# Fitting an antibody to an HPt domain

A protein surface rich in carboxylates and amides is already well served by water. A binder that covers it has to make up for the lost hydrogen bonds and accommodate the charges. That is the problem at this site on an HPt domain-containing protein from Alteromonadaceae, approached here with an antibody Fv.

Target: MHTLSDGSPLSKEQLWNRDAAVSRLGGNEGLLNRIVDMFLAQIEQKRELLKQAVTDSDLEAVRFNSHSMKGVAGDVGADAIRGKAATIELKAKQNNVNELHEDMEELEALIEQTIQVMRA

Starting antibody: VH: QVQLVQSGAEVKKPGASVKVSCKASGYTSILDYDHWVRQAPGQGLEWMGRILYANGKTKYAPRLQDRVTMTRDTSTSTVYMELSSLRSEDTAVYYCARKGIDSYSMAYWGQGTTVTVSS VL: DVVMTQSPLSLPVTLGQPASISCKSSQSLQNSGSNISLNWFQQRPGQSPRRLIYELSNRASGVPDRFSGSGSGTDFTLKISRVEAEDVGVYYCMQTLQPTRTFGQGTRLEIK

All structures and outcomes here are computed predictions, untested by experiment. Numbering runs sequentially along each chain; antibody residues carry VH or VL, and the rest belong to the target. Each trial is compared with the parent, the best design so far.

At the start, VH Arg50, VH Lys99 and VL Arg101 form salt bridges with a helical patch made of Glu102, Glu105 and Glu106. The VL loops also meet a target loop bearing Asn96, Asn98 and Glu99.

## Trial 1: VL Q30G, S32G and P99A

Together, VL Q30G, S32G and P99A score above the starting design and give the new parent. The old residues at most graze the target. Neither glycine makes a lasting contact, and VL Ala99 only brushes Glu102.

Nearby, VL Ser37 gains packing against Asn98 and a hydrogen bond to Glu99, and VL Thr96 settles against Glu99, although VH Leu31 leaves Leu110. More flexible loops may let these neighbors fit better, but no single replacement can take the credit.

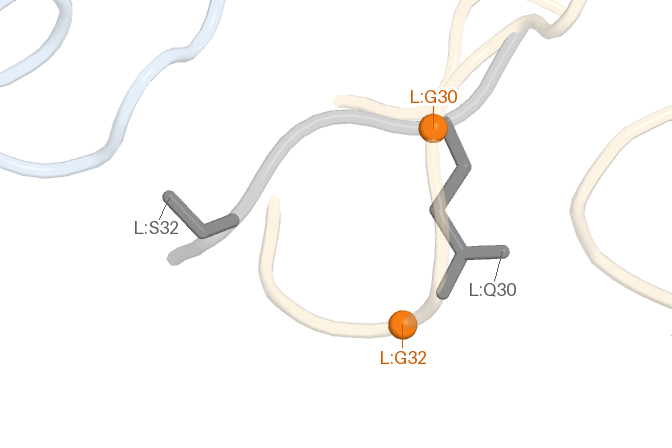
VL S32G and Q30G, with the old binder laid onto the new pose: old side chains are gray, new ones orange and target residues blue, though none is near enough to appear here. Only one of the repeated predictions is pictured each time, with dashes for its possible hydrogen bonds; the text counts only contacts that most of the models share.

## Trial 2: VH L31Y and K57Y, VL A99R

Combining VH L31Y and K57Y with VL A99R is computed to be strongly unfavorable. In the parent, VH Leu31 rests against Glu106, while the other two positions hardly reach the target. The variant cannot be placed reliably, so contacts do not explain the loss.

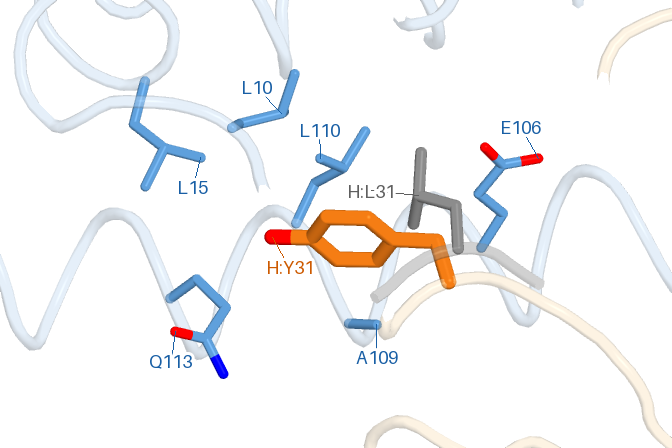
VH L31Y with Glu106, Ala109 and Leu110.

## Trial 3: VL S34D, S37W and L97F

With VL S34D, S37W and L97F, the design scores far below the parent. VL Ser37 normally hydrogen-bonds to Asn98 and Glu99, and VL Leu97 lies against the target's Val97 and Asn98. Two aromatic rings might crowd this loop, though the variant's binding geometry is too uncertain to tell.

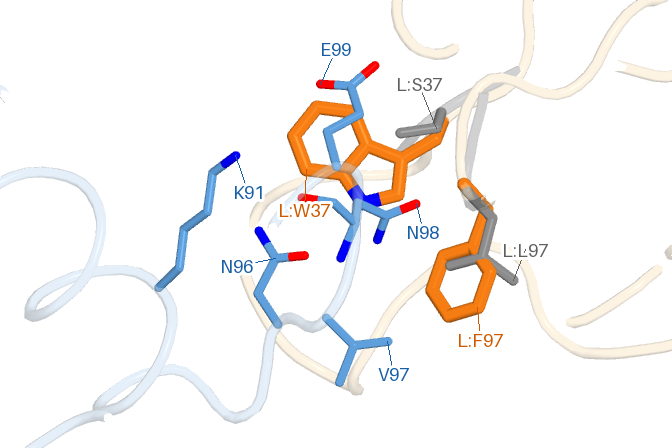
VL S37W and L97F laid onto the parent's pose, with Asn98 and Glu99.

## Trial 4: VH G100F and D102N, VL L97V

The modelled interaction gets stronger with VH G100F, VH D102N and VL L97V, and all three carry forward. VH Asn102 hydrogen-bonds to Lys84 and, through its backbone, to Glu106, where the aspartate had no stable partner. Removing a negative charge near an acidic helix plausibly helps.

VH Phe100 just reaches Asp6 and Gly7. VL Val97 keeps the leucine's contact with Asn98 but loses its backbone hydrogen bond to Glu99. The antibody also shifts, and VH Lys99 gains a salt bridge to Glu102, so the individual contributions remain unresolved.

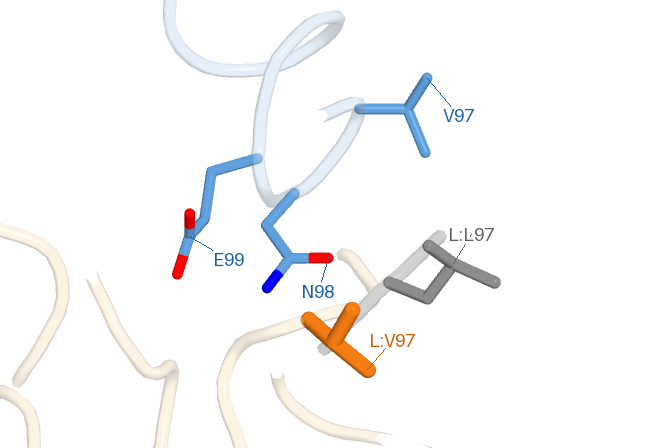
VL L97V with the target's Val97, Asn98 and Glu99.

## Trial 5: VL S37H

VL S37H alone is far inferior by the score. Serine's hydrogen bonds to Asn98 and Glu99 give way to a glancing contact with Lys91, and neighboring bonds to Gln94 and Asn96 disappear. The position seems to need a small polar group, which would also fit the result with tryptophan in trial 3.

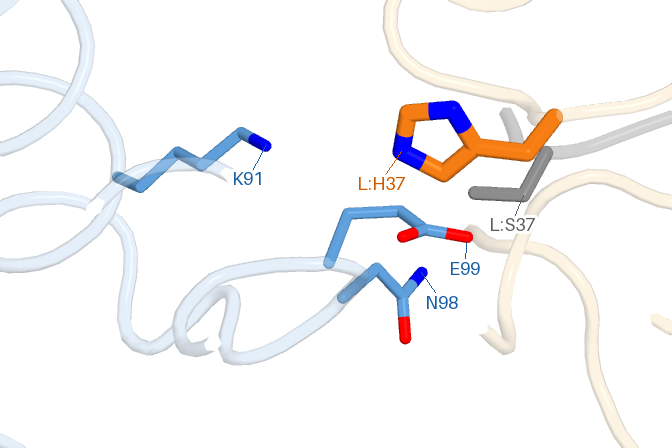
VL S37H with Lys91, Asn98 and Glu99.

## Trial 6: VH F100G, S103D and Y104H

VH F100G, S103D and Y104H make the modelled interaction much weaker. VH Gly100 has no lasting contact, and VH Asp103 gives up the serine's packing against Ser5. VH His104 lies against Glu99 and Glu102 but lacks the tyrosine's hydrogen bonds to Lys91 and Asp103. The antibody shifts and loses the bridge from VH Lys99 to Glu102, leaving several possible causes.

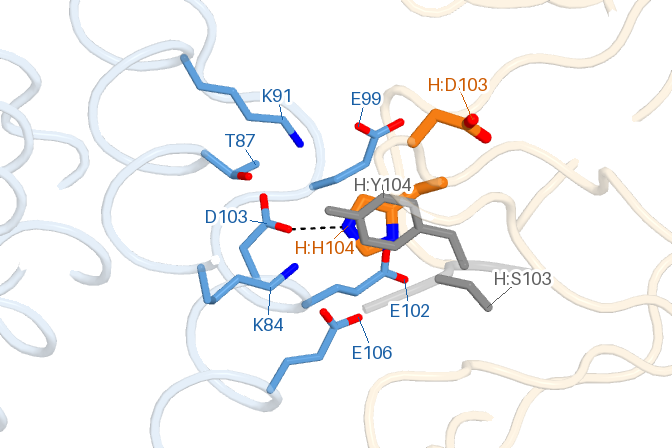
VH Y104H and S103D with Lys91, Glu99, Glu102 and Asp103.

## Trial 7: VH Y104H

On its own, VH Y104H scores far below the parent. Tyrosine packs against Glu99 and Asp103 while hydrogen-bonding to Lys91 and Asp103; histidine merely grazes Glu99. VH Asn102 also loses its hydrogen bonds. The shorter side chain probably cannot span the gap that tyrosine's ring and hydroxyl fill.

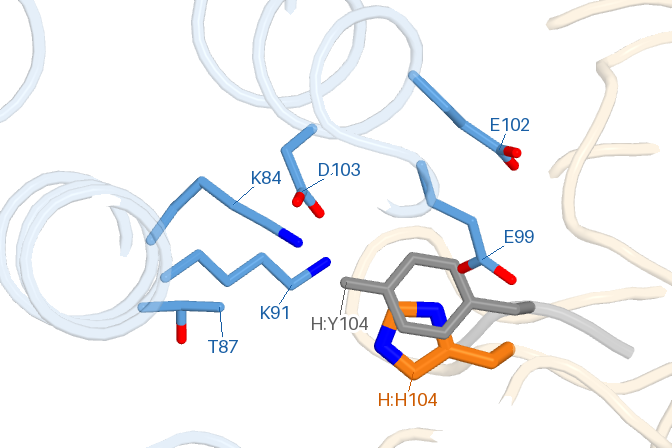
VH Y104H with Lys91, Glu99 and Asp103.

## Trial 8: VH A107R

VH A107R is computed to be favorable and joins the parent. Alanine has no steady contact, whereas arginine lies along Asp6, forms a salt bridge with it and hydrogen-bonds to the Gly7 backbone. Its length and positive charge appear well suited to this N-terminal loop.

Elsewhere, VH Ile30 gains Leu10, and VH Leu31 gains Glu106 and Leu110. VH Asn102 loses its bonds to Lys84 and Glu106, which suggests they are dispensable.

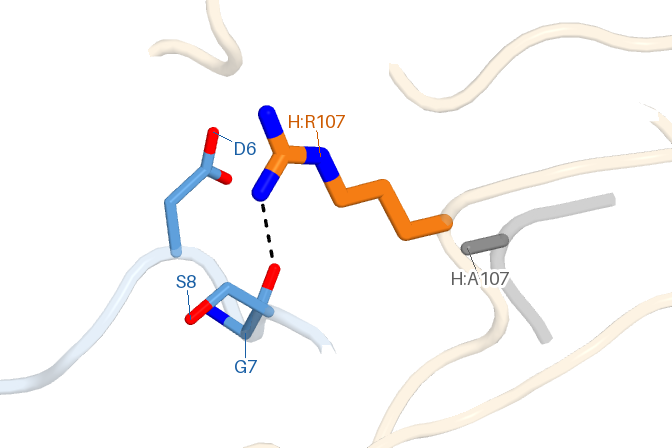
VH A107R with Asp6, Gly7 and Ser8.

## Trial 9: VH Y104K

The modelled interaction gets much weaker with VH Y104K. Lysine might seem a natural partner for Glu99 and Asp103, yet it keeps none of the tyrosine's contacts and finds no stable substitute. The packing just gained by VH Ile30 and VH Leu31 also goes. As with histidine, the likely problem is the missing combination of ring and hydroxyl.

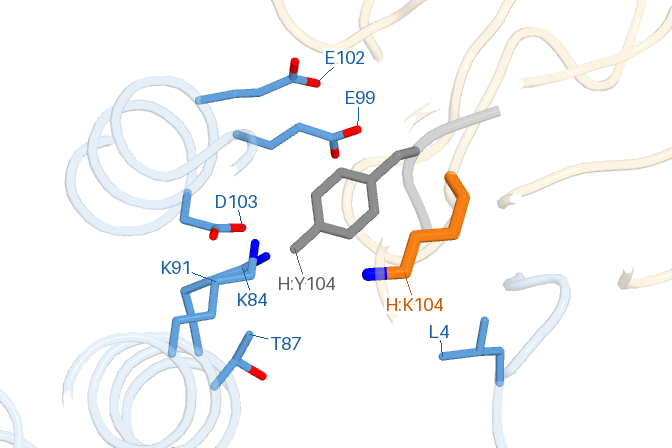
VH Y104K with Lys91, Glu99, Glu102 and Asp103.

## Trial 10: VH I101E

By the score, VH I101E is far inferior to the parent. Isoleucine sits against Leu10 and Leu110, a hydrophobic spot on this polar surface. No dependable pose emerges for glutamate, but placing a carboxylate against leucines, near an acidic helix, would probably be costly.

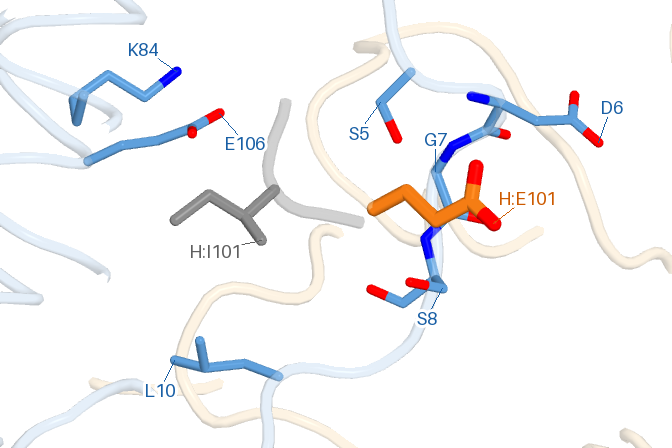
VH I101E laid onto the parent's pose, with Asp6, Leu10 and Glu106.

## Trial 11: VH R107A, VL L29F and V97L

VH R107A with VL L29F and V97L is computed to be highly unfavorable. Returning to alanine removes the contacts with Asp6 and Gly7, and VL Phe29 loses the backbone hydrogen bond that leucine makes to Asn98. VL Leu97 recovers its backbone bond to Glu99, apparently too little to compensate.

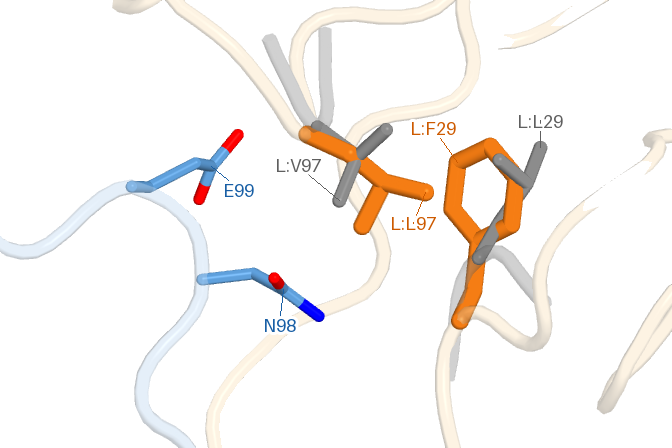
VL V97L and L29F with Asn98 and Glu99.

## Trial 12: VH K99M and N102F, VL N35Q

The variant carrying VH K99M, VH N102F and VL N35Q scores far below the parent. Neutral methionine cannot reproduce the salt bridges from VH Lys99 to Glu102 and Glu106, and a longer amide may disturb the bonds from VL Asn35 to Asn96 and Glu99. Without a trustworthy structure, neither explanation can be checked.

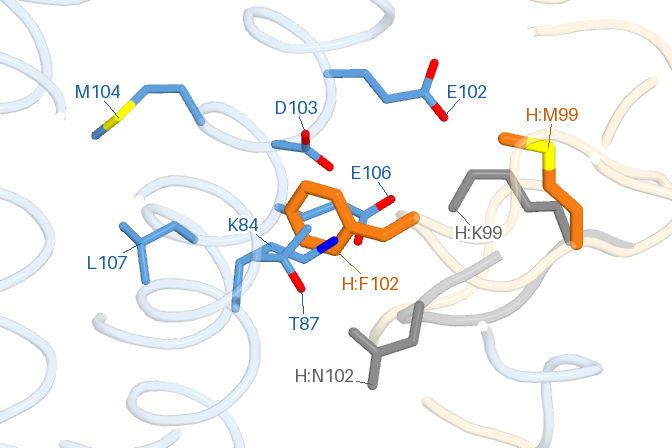
VH N102F and K99M laid onto the parent's pose, with Lys84, Glu102 and Glu106.

## Trial 13: VH L31W and I101G, VL N35I

VH L31W, VH I101G and VL N35I greatly weaken the modelled interaction. Glycine removes the side chain that meets Leu10 and Leu110, tryptophan adds bulk where leucine fits against Ala109 and Leu110, and isoleucine lacks asparagine's hydrogen-bonding amide. Any could matter, and the variant's placement is uncertain.

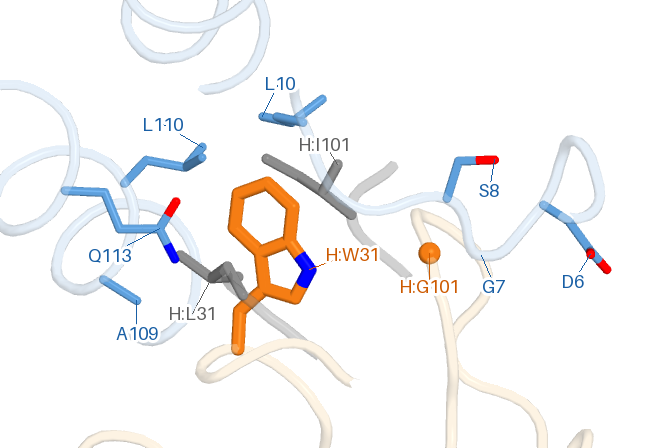
VH L31W and I101G with Leu10, Ala109 and Leu110.

## Trial 14: VH Y104H and R107A, VL V97L

Together, VH Y104H, VH R107A and VL V97L are far inferior by the score. They remove both the tyrosine that reaches Lys91 and Asp103 and the arginine that holds Asp6. The loss agrees with trials 7 and 8, although no reliable complex shows what remains.

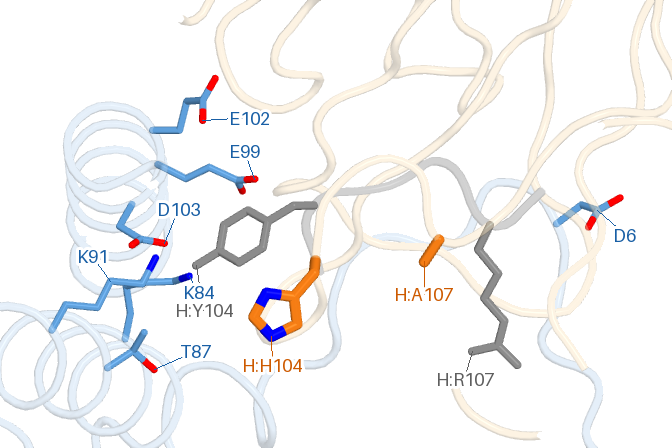
VH Y104H and R107A with Asp6, Lys91 and Asp103.

## Trial 15: VL S34D

VL S34D scores about level with the parent and is not kept. Serine rests against Asn96, whereas aspartate only skims Met1, so the serine's contact seems to matter little. This points toward the aromatic replacements as the trouble in trial 3, although the parent there is different.

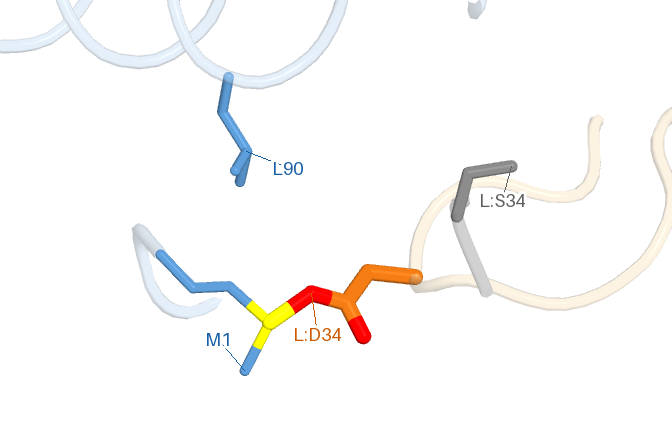
VL S34D with Met1 and Leu90, the old binder laid onto the new pose.

## Trial 16: VH Y33F, VL A60R and V97T

The combination of VH Y33F, VL A60R and VL V97T is computed to be strongly unfavorable. Phenylalanine lacks the hydroxyl that VH Tyr33 offers Glu105. In the parent, VL Val97 touches Asn98, while VL Ala60 has no stable contact. The missing hydrogen bond is one candidate, but the variant yields no convincing pose.

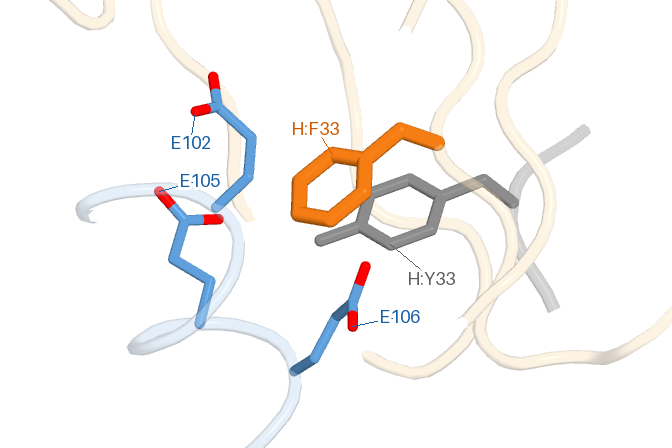
VH Y33F with Glu102, Glu105 and Glu106.

## Trial 17: VH I30M, Y104K and R107N

With VH I30M, Y104K and R107N, the design scores far below the parent. Methionine keeps Gln113 but loses isoleucine's contacts with Leu10, Ser11 and Leu15. Lysine again finds no steady partner, and asparagine bonds to the Asp6 backbone without replacing arginine's salt bridge. The antibody shifts, and several losses probably add up.

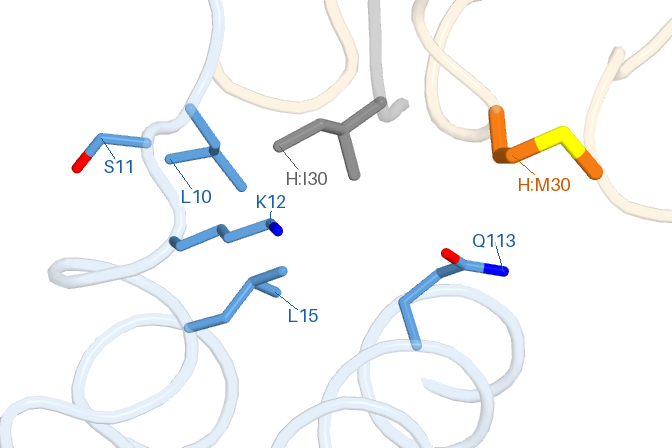
VH I30M with Leu10, Ser11, Leu15 and Gln113.

## The resulting design

The best design comes from trial 8 and scores far above the start. It carries VH G100F, D102N and A107R, along with VL Q30G, S32G, L97V and P99A, and its interface is predicted with confidence.

Final antibody: VH: QVQLVQSGAEVKKPGASVKVSCKASGYTSILDYDHWVRQAPGQGLEWMGRILYANGKTKYAPRLQDRVTMTRDTSTSTVYMELSSLRSEDTAVYYCARKFINSYSMRYWGQGTTVTVSS VL: DVVMTQSPLSLPVTLGQPASISCKSSQSLGNGGSNISLNWFQQRPGQSPRRLIYELSNRASGVPDRFSGSGSGTDFTLKISRVEAEDVGVYYCMQTVQATRTFGQGTRLEIK

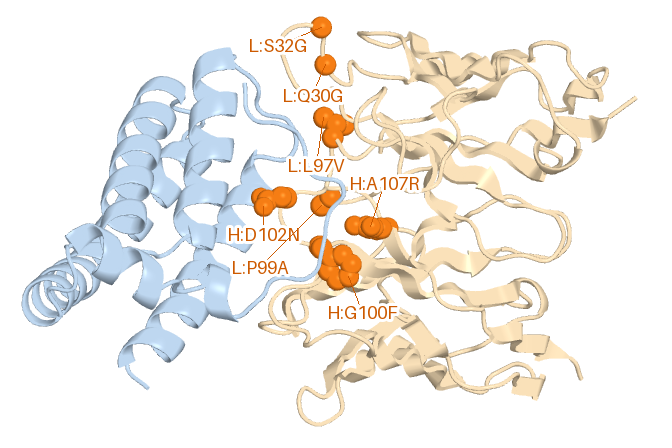
The final complex, with the target pale blue, the binder pale orange and side chains that differ from the start as orange spheres.

## What this target wants

The predictions favor positive charge where it can reach a specific carboxylate. Arginine at VH 107, paired with Asp6, is the clearest case. VH Arg50, VH Lys99 and VL Arg101 meet the helical glutamates, though none is tested alone.

Single replacements also support tyrosine at VH 104 to bridge Lys91 and Asp103, hydrophobic isoleucine at VH 101 against Leu10 and Leu110, and small, polar serine at VL 37 for Asn98 and Glu99. Combined replacements suggest, less firmly, keeping branched aliphatic side chains at VH 30 and 31, tyrosine at VH 33 and asparagine at VL 35.

The predictions disfavor bulk at VL 37, an acid at VH 101, and histidine or lysine at VH 104. Even on this acidic surface, added positive charge appears to help only where the side chain also fits.